# Reading the interface of an HK97 gp10 family phage protein

Let's begin with a leucine. It sits on a target helix, with a run of charged side chains to one side and a patch of valine and alanines to the other. The target is an HK97 gp10 family phage protein from Actinomycetota, possibly a single domain of it.

Here is the target: MSNERSQREQDARRRLDMVAAAARNESAAAQVLVDEFVAEAKRRGLRPEPLQAVLLNGTRVKSDQEGWYLNSRRTLAIAPDGRFFQLLATGSFLTRFTGVRLHPSPPPIEVGRGGRDGETGDLKDFLARTLDEYSRRQA

And here is our starting design, a 76-residue minibinder: SEEEEKFEEALEFFFELLEKYFSQFNKSPSYLSKIIELIRDNAKDIEDLKIYADILAEQFGDDFEEFKDIFYAYLQ

The two are predicted to dock like this:
Amino acid sequence: MSNERSQREQDARRRLDMVAAAARNESAAAQVLVDEFVAEAKRRGLRPEPLQAVLLNGTRVKSDQEGWYLNSRRTLAIAPDGRFFQLLATGSFLTRFTGVRLHPSPPPIEVGRGGRDGETGDLKDFLARTLDEYSRRQA
Amino acid sequence: SEEEEKFEEALEFFFELLEKYFSQFNKSPSYLSKIIELIRDNAKDIEDLKIYADILAEQFGDDFEEFKDIFYAYLQ
């Protein structure tokens, strides 16, 4: 039990705590934007639609959630209760018949950051575009 | 050197495994990216990676005990 190993553990914890705090702050800021989007979508009477997940092989399968797709690839969505969903899922052969239960994740302040989605940009811009698109589509 | 190659191999496996568990438990890719950058910048040897695995398992609980166990098994 060396003082040096204990110090390395303390330093690592401090660093991970700072990253966790930064991630929480990012998600909290993003959630404010998501909540504002939901309020505006409801004010405009924008109807949520059934959400489909995308399996690793590209197959779309039904899910247990309704909401609004945020991007052209339909890999991100927001439910009317303010939950954020990543729609890429793992599933079995039977998932095509049973569908999938979606689990929410913390929203990012930037879409596509750290991913391979090919669509990147500020969440705020995706939300504004989504409001306009659903308004025209349902008008 | 051989030691650097072994560390880089362990680091790649660590991150590949970590990405799998972040995805499995619906955690943020941005958060994962921050953790990866932190570890790349600060881990110098395999003992550091064990320390990070231990801490991540403590912080994420049962969801990440399997992650820790698999990484330790890889090192054996």

That leucine is the target's L16, and the binder's second and third helices meet over it. Each variant is made from the working design, meaning the best one so far, and is compared with it. All the complexes are models, so every outcome drawn from them is a prediction and not a measurement.

## The binder's helices and the central target helix

We start with K6R, in the binder's first helix, and it makes no appreciable difference in silico. Neither lysine nor arginine keeps a steady contact with the target, so we leave the lysine in place.

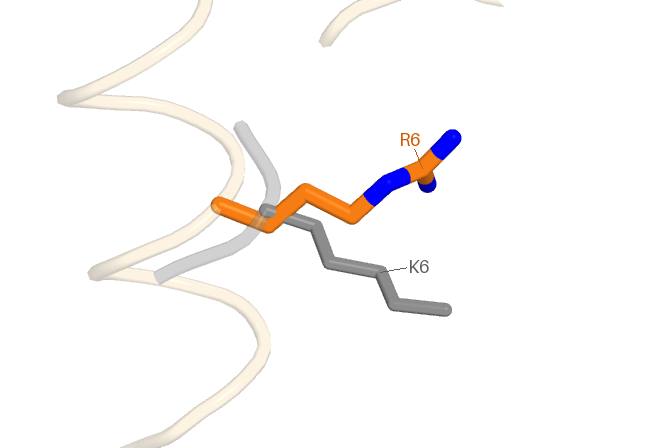
K6R, with the old side chain in gray and the new one in orange; target residues, blue in close-ups, are too distant to appear here. Dashes in these pictures mark polar contacts in a single prediction; the text counts only contacts that most of the models share.

Next is I51V, in the third helix, which performs on a par with the working design in silico. Isoleucine rests against the target's E9, while the smaller valine meets R5 and R8 as well. The extra neighbors bring no evident benefit, and the swap is set aside.

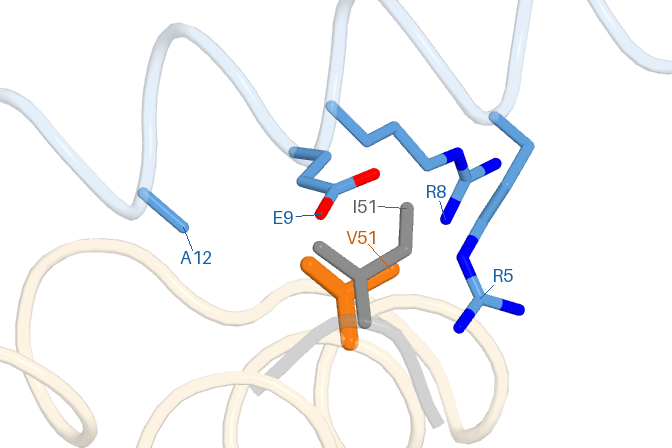
I51V beside the target's R5, R8, E9 and A12.

N26Q/I51V/Q59R also leaves the predicted stability about where it was. In the binder's first loop, position 26 trades the target's H103 for hydrogen bonds with Q86, and the binder's K27 gains a backbone hydrogen bond there too. Valine behaves as before. Arginine at 59 turns a hydrogen bond with the target's D17 into a salt bridge, but brings positive charge near its R13. Gains and costs may cancel, and we keep the starting design.

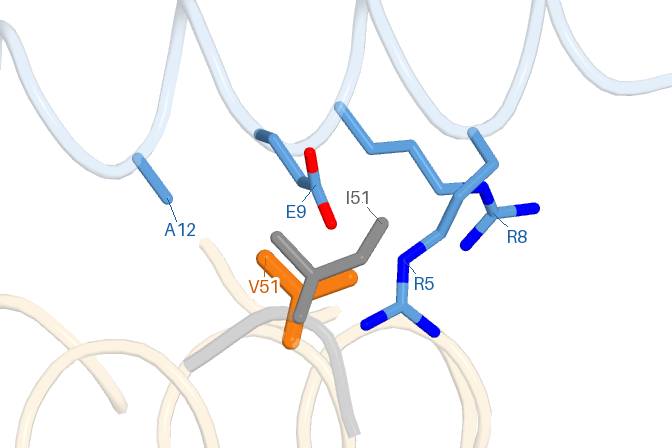
The I51V swap of N26Q/I51V/Q59R, with the target's R5, R8, E9 and A12.

Now take S30T/N42K/Q59K, which is predicted to stabilize the complex. In the second helix, serine 30 hydrogen-bonds to the target's E26, whereas threonine, with its extra methyl group, nestles against A23 and E26. Lysine at 42 still lies along the target's R15, though it loses asparagine's hydrogen bond and puts like charges together. Lysine at 59 forms a salt bridge with the target's D17.

Elsewhere, the binder's N26 gains a backbone hydrogen bond to target S105 and its P29 reaches target P108, while its L56 leaves target L16. We cannot credit any single swap, and all three go into the working design.

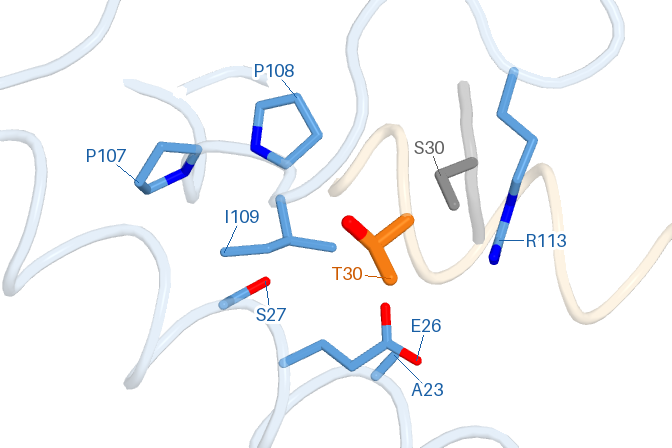
S30T among the target's A23, E26, S27, P108 and R113.

Y31E, in the second helix, outperforms that design in silico. Tyrosine covers the target's V19, A20 and A23. Glutamate keeps only the alanines, and the binder's L56 regains target L16. No salt bridge appears, so the contacts do not fully explain the gain; perhaps removing the ring lets the helices settle differently. We carry E31 forward.

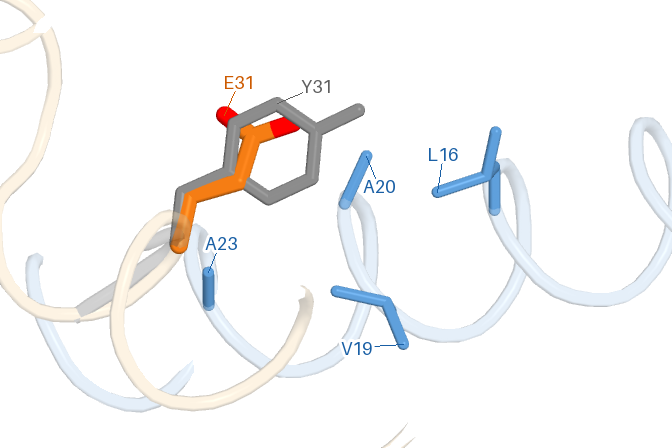
Y31E facing the target's L16, V19, A20 and A23.

## The charged end of the target helix

With I51L, the predicted stability is essentially unchanged. In this working design, isoleucine touches the target's R5 and E9, and leucine shifts to R8 and E9. The binder's D45, E47 and D54 lose their salt bridges to those arginines at no clear cost, which suggests that these pairings contribute modestly. Isoleucine stays.

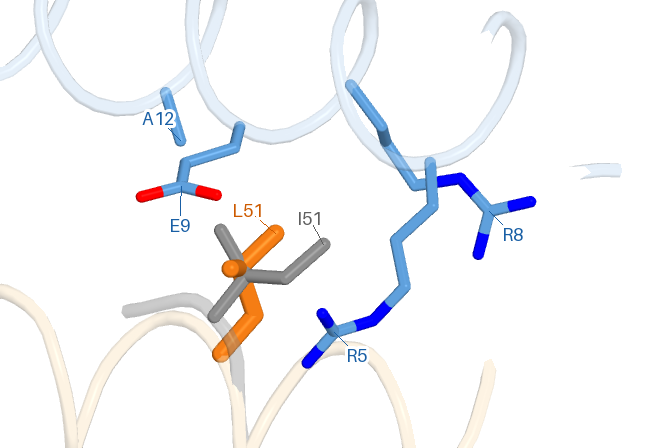
I51L near the target's R5, R8, E9 and A12.

D54N, one turn along the third helix, comes out level in silico. Aspartate pairs with the target's R5, while neutral asparagine has no steady partner. The binder's I51 also loses R5, and its K27 loses the backbone hydrogen bond that the working design makes to target Q86. Water competes well for charged groups, which may be why the salt bridge is dispensable. We do not adopt the swap.

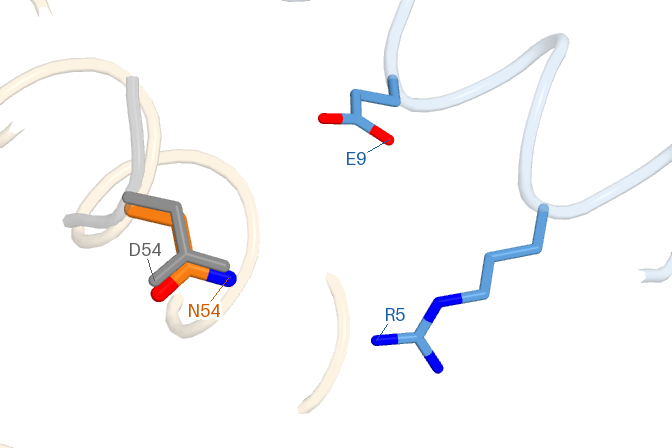
D54N with the target's R5 and E9.

K27I/S33G/E47Q is predicted to destabilize the complex severely. Isoleucine at 27 preserves the backbone bond to target Q86, but the binder's N26 loses its bond to target S105. Glycine at 33 only grazes the target's R113 and G114, where serine leaned on R113 and hydrogen-bonded to its backbone. Glutamine at 47 gives up the salt bridge to target R5 and most of the contact with R8. Glycine may also loosen the second helix, but we cannot divide the blame, and all three swaps are dropped.

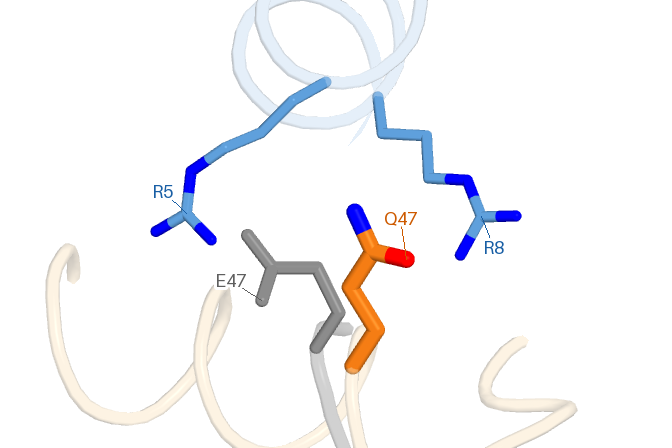
E47Q next to the target's R5 and R8.

S33N/L38E/I51Y underperforms in silico. Asparagine retains the hydrogen bond to the backbone of target R113, without serine's snug fit, and tyrosine spreads over target R5, R8 and E9. Glutamate at 38 gains a salt bridge to target R15 but lets go of L16. The binder's K27, D54 and I55 also lose their respective contacts with target Q86, R5 and E9. Putting charge beside the central leucine is a plausible cost, though it is not tested alone. The working design stands.

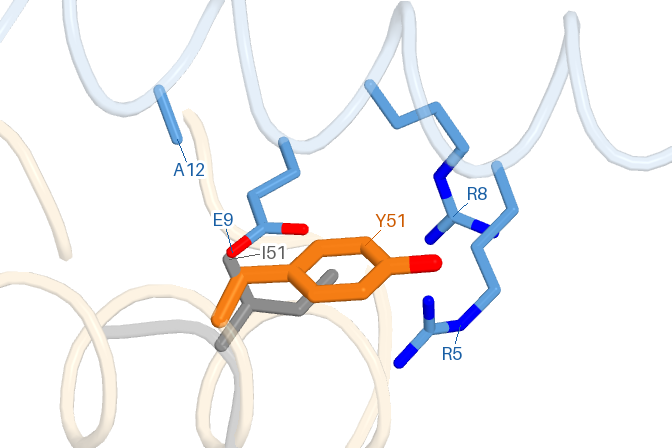
I51Y alongside the target's R5, R8, E9 and A12.

## The proline-rich loop and the alanine patch

K27P, in the binder's first loop, is predicted to destabilize the complex. The backbone hydrogen bond to target Q86 disappears, and proline merely brushes Q86 and S105. The binder's N26 loses target H103 and S105, and its S33 loses the bond to target R113. Other variants shed the Q86 bond harmlessly, so the likelier problem is that proline's rigid ring reshapes the loop. We keep lysine.

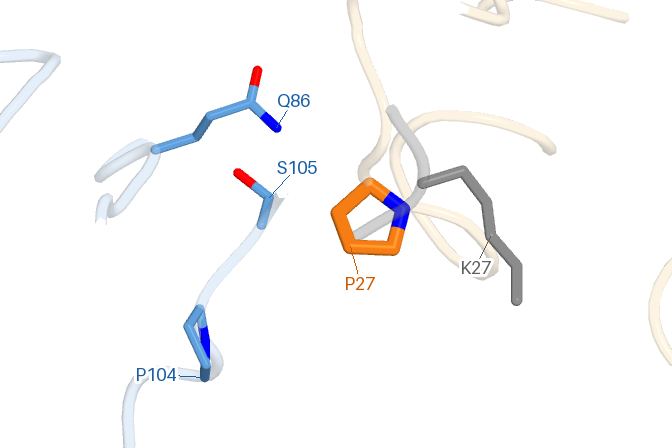
K27P beside the target's Q86, P104 and S105.

Consider E19D/T30V/I55E, which underperforms the working design in silico. Binder position 19 goes from a glancing contact with target G114 and R116 to no steady contact. Valine at 30 keeps target A23 and E26 and adds P108, while the binder's P29 loses P108 and its N26 and K27 lose their backbone bonds. Isoleucine 55 spans target E9, A12, R13 and L16, but glutamate holds only R13, now with a salt bridge. Either lost nonpolar coverage or a disturbed loop could be responsible, and nothing is carried forward.

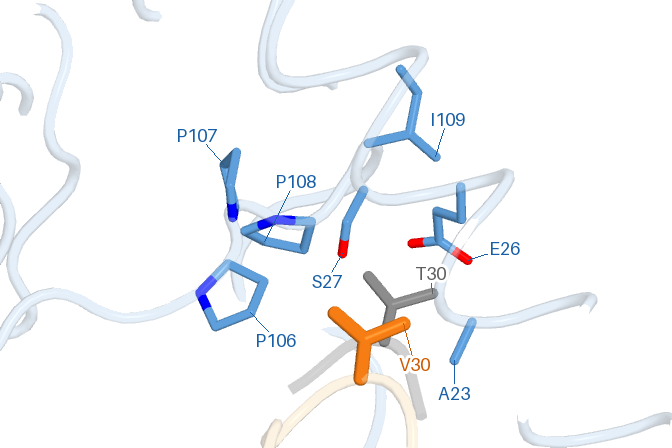
T30V with the target's A23, E26, S27 and the stretch from P106 to I109.

For E31D, the prediction is a large destabilization. The charge is the same, but the side chain is one methylene shorter. It keeps target A23 and loses A20, and the binder's K27 loses its bond to target Q86. These changes look small for such a penalty. Aspartate may hold its charge too close to the nonpolar patch, and it generally suits a helix less well than glutamate, which we retain.

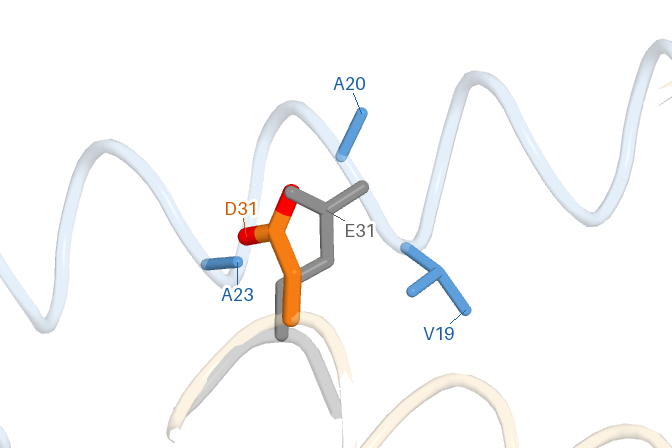
E31D opposite the target's V19, A20 and A23.

P29H, at the start of the second helix, underperforms in silico. Proline fits against the target's Q86 and P108, whereas histidine hardly reaches Q86. The binder's N26 and K27 also lose their backbone bonds to target S105 and Q86. Proline probably offers both a compact surface and a backbone shape that positions the loop, and it stays.

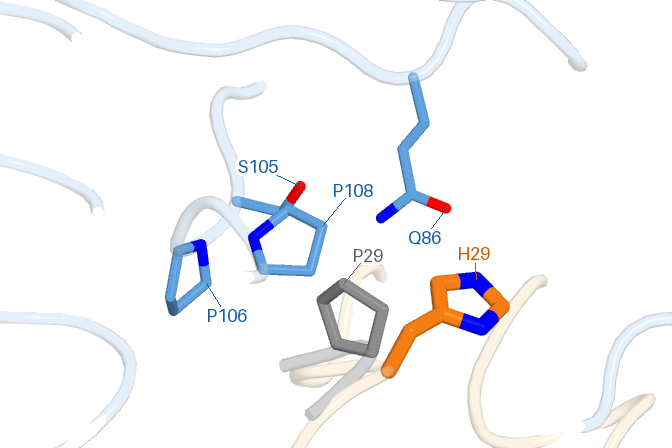
P29H near the target's Q86, S105, P106 and P108.

## The nonpolar center and its rims

D48W, in the third helix, is neutral in silico. Aspartate's salt bridge with target R8 gives way to a tryptophan lying against that arginine, and the binder's D45 loses its own bridge to R8. An aromatic face is a reasonable partner for arginine and may offset the losses. The working design is unchanged.

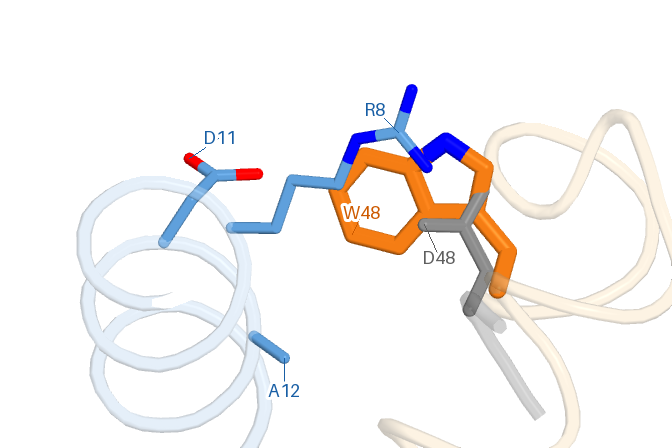
D48W with the target's R8, D11 and A12.

I35P underperforms by a wide margin in silico. Isoleucine sits directly against target L16, but with proline the modeling finds no reliable placement for the binder, so we have no new contacts to read. Proline lacks the backbone NH needed in mid-helix and probably distorts the second helix. We discard it.

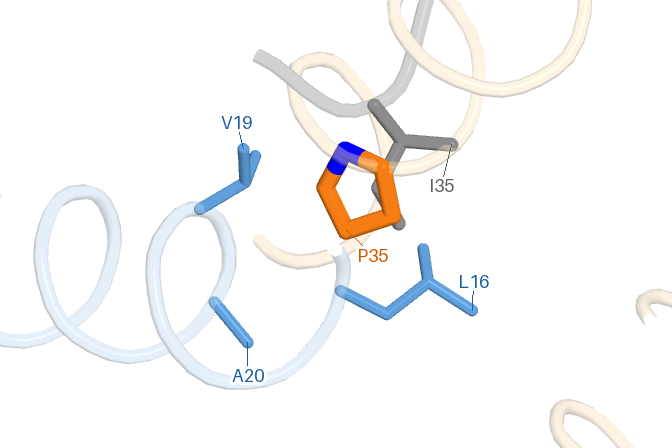
I35P with the target's L16, V19 and A20.

At the same position, I35L is predicted to leave the complex about as stable as before. Leucine keeps target L16 and adds V19, while the binder's L38 and L56 slip off L16. The center seems to tolerate some reshuffling among nonpolar side chains, but with no gain we keep isoleucine.

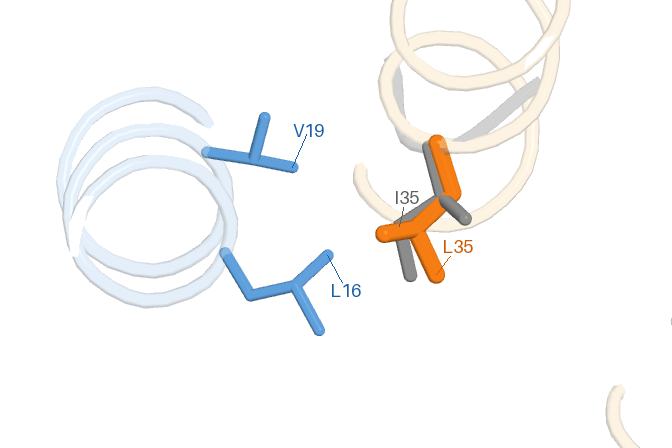
I35L facing the target's L16 and V19.

S23L, near the end of the first helix, is predicted to stabilize the complex. Serine scarcely reaches the target's L88, whereas leucine settles against both L88 and Q86. The binder's K27 loses its backbone bond to Q86, but the added nonpolar contact apparently outweighs that. L23 joins the working design.

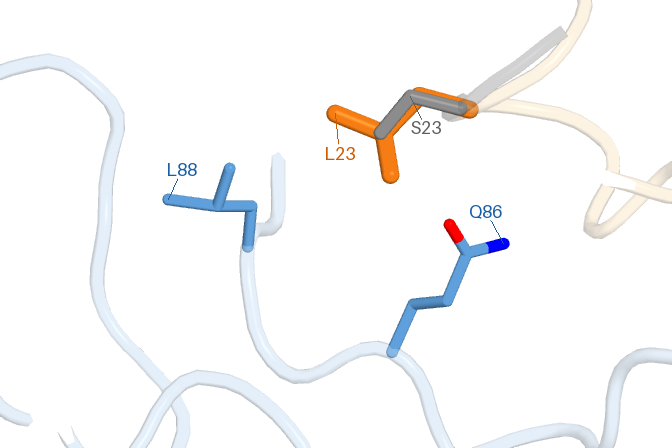
S23L beside the target's Q86 and L88.

L38V/E47W/D54W roughly matches this new working design in silico. Valine keeps target R15 and V19 but falls short of L16. Both tryptophans give up salt bridges to target R5: the one at 47 lies against R5 and R8, and the one at 54 just skims R13. The binder's Y52 gains a hydrogen bond to target R15, its K42 no longer crowds that arginine's charge, and its I51 loses target R5. These changes may balance out, and we adopt none of the swaps.

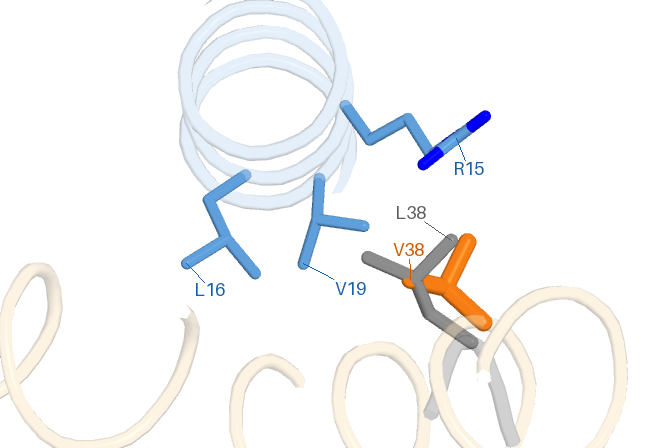
L38V near the target's R15, L16 and V19.

## The interface as a whole

The best design overall carries S23L/S30T/Y31E/N42K/Q59K. It far outperforms the starting design in silico, and its interface is modeled with confidence.

Here is its sequence: SEEEEKFEEALEFFFELLEKYFLQFNKSPTELSKIIELIRDKAKDIEDLKIYADILAEKFGDDFEEFKDIFYAYLQ

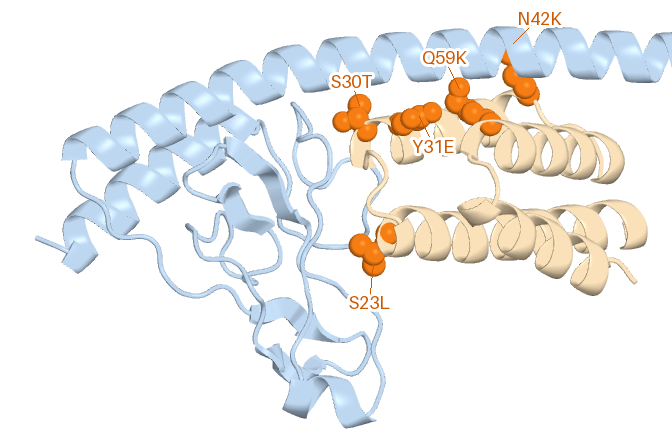
The whole final complex, with the target in pale blue, the binder in pale orange and the side chains that differ from the start as orange spheres.

So what does this target want? At the center, the predictions favor an intact helical surface that covers the target's L16 and its neighbors with largely nonpolar side chains, here the binder's I35, L38, Y52, I55 and L56. Leucine serves about as well at 35. Over the target's A20 and A23, they favor glutamate at binder position 31 above tyrosine, and far above aspartate.

Toward the target's loops, they favor leucine at binder position 23 to reach L88, proline at 29 to meet Q86 and P108, and a binder loop able to hydrogen-bond to S105. Threonine at 30 and lysines at 42 and 59 are favored as a set. The charged end is more permissive: binder positions 48, 51 and 54 accept the substitutions tried singly, without improving.

The predictions argue against proline at binder positions 27 and 35, histidine at 29 and aspartate at 31. More tentatively, because these swaps come only in combinations, they also argue against glycine at 33 and against trading nonpolar contact at 38 or 55 for a salt bridge.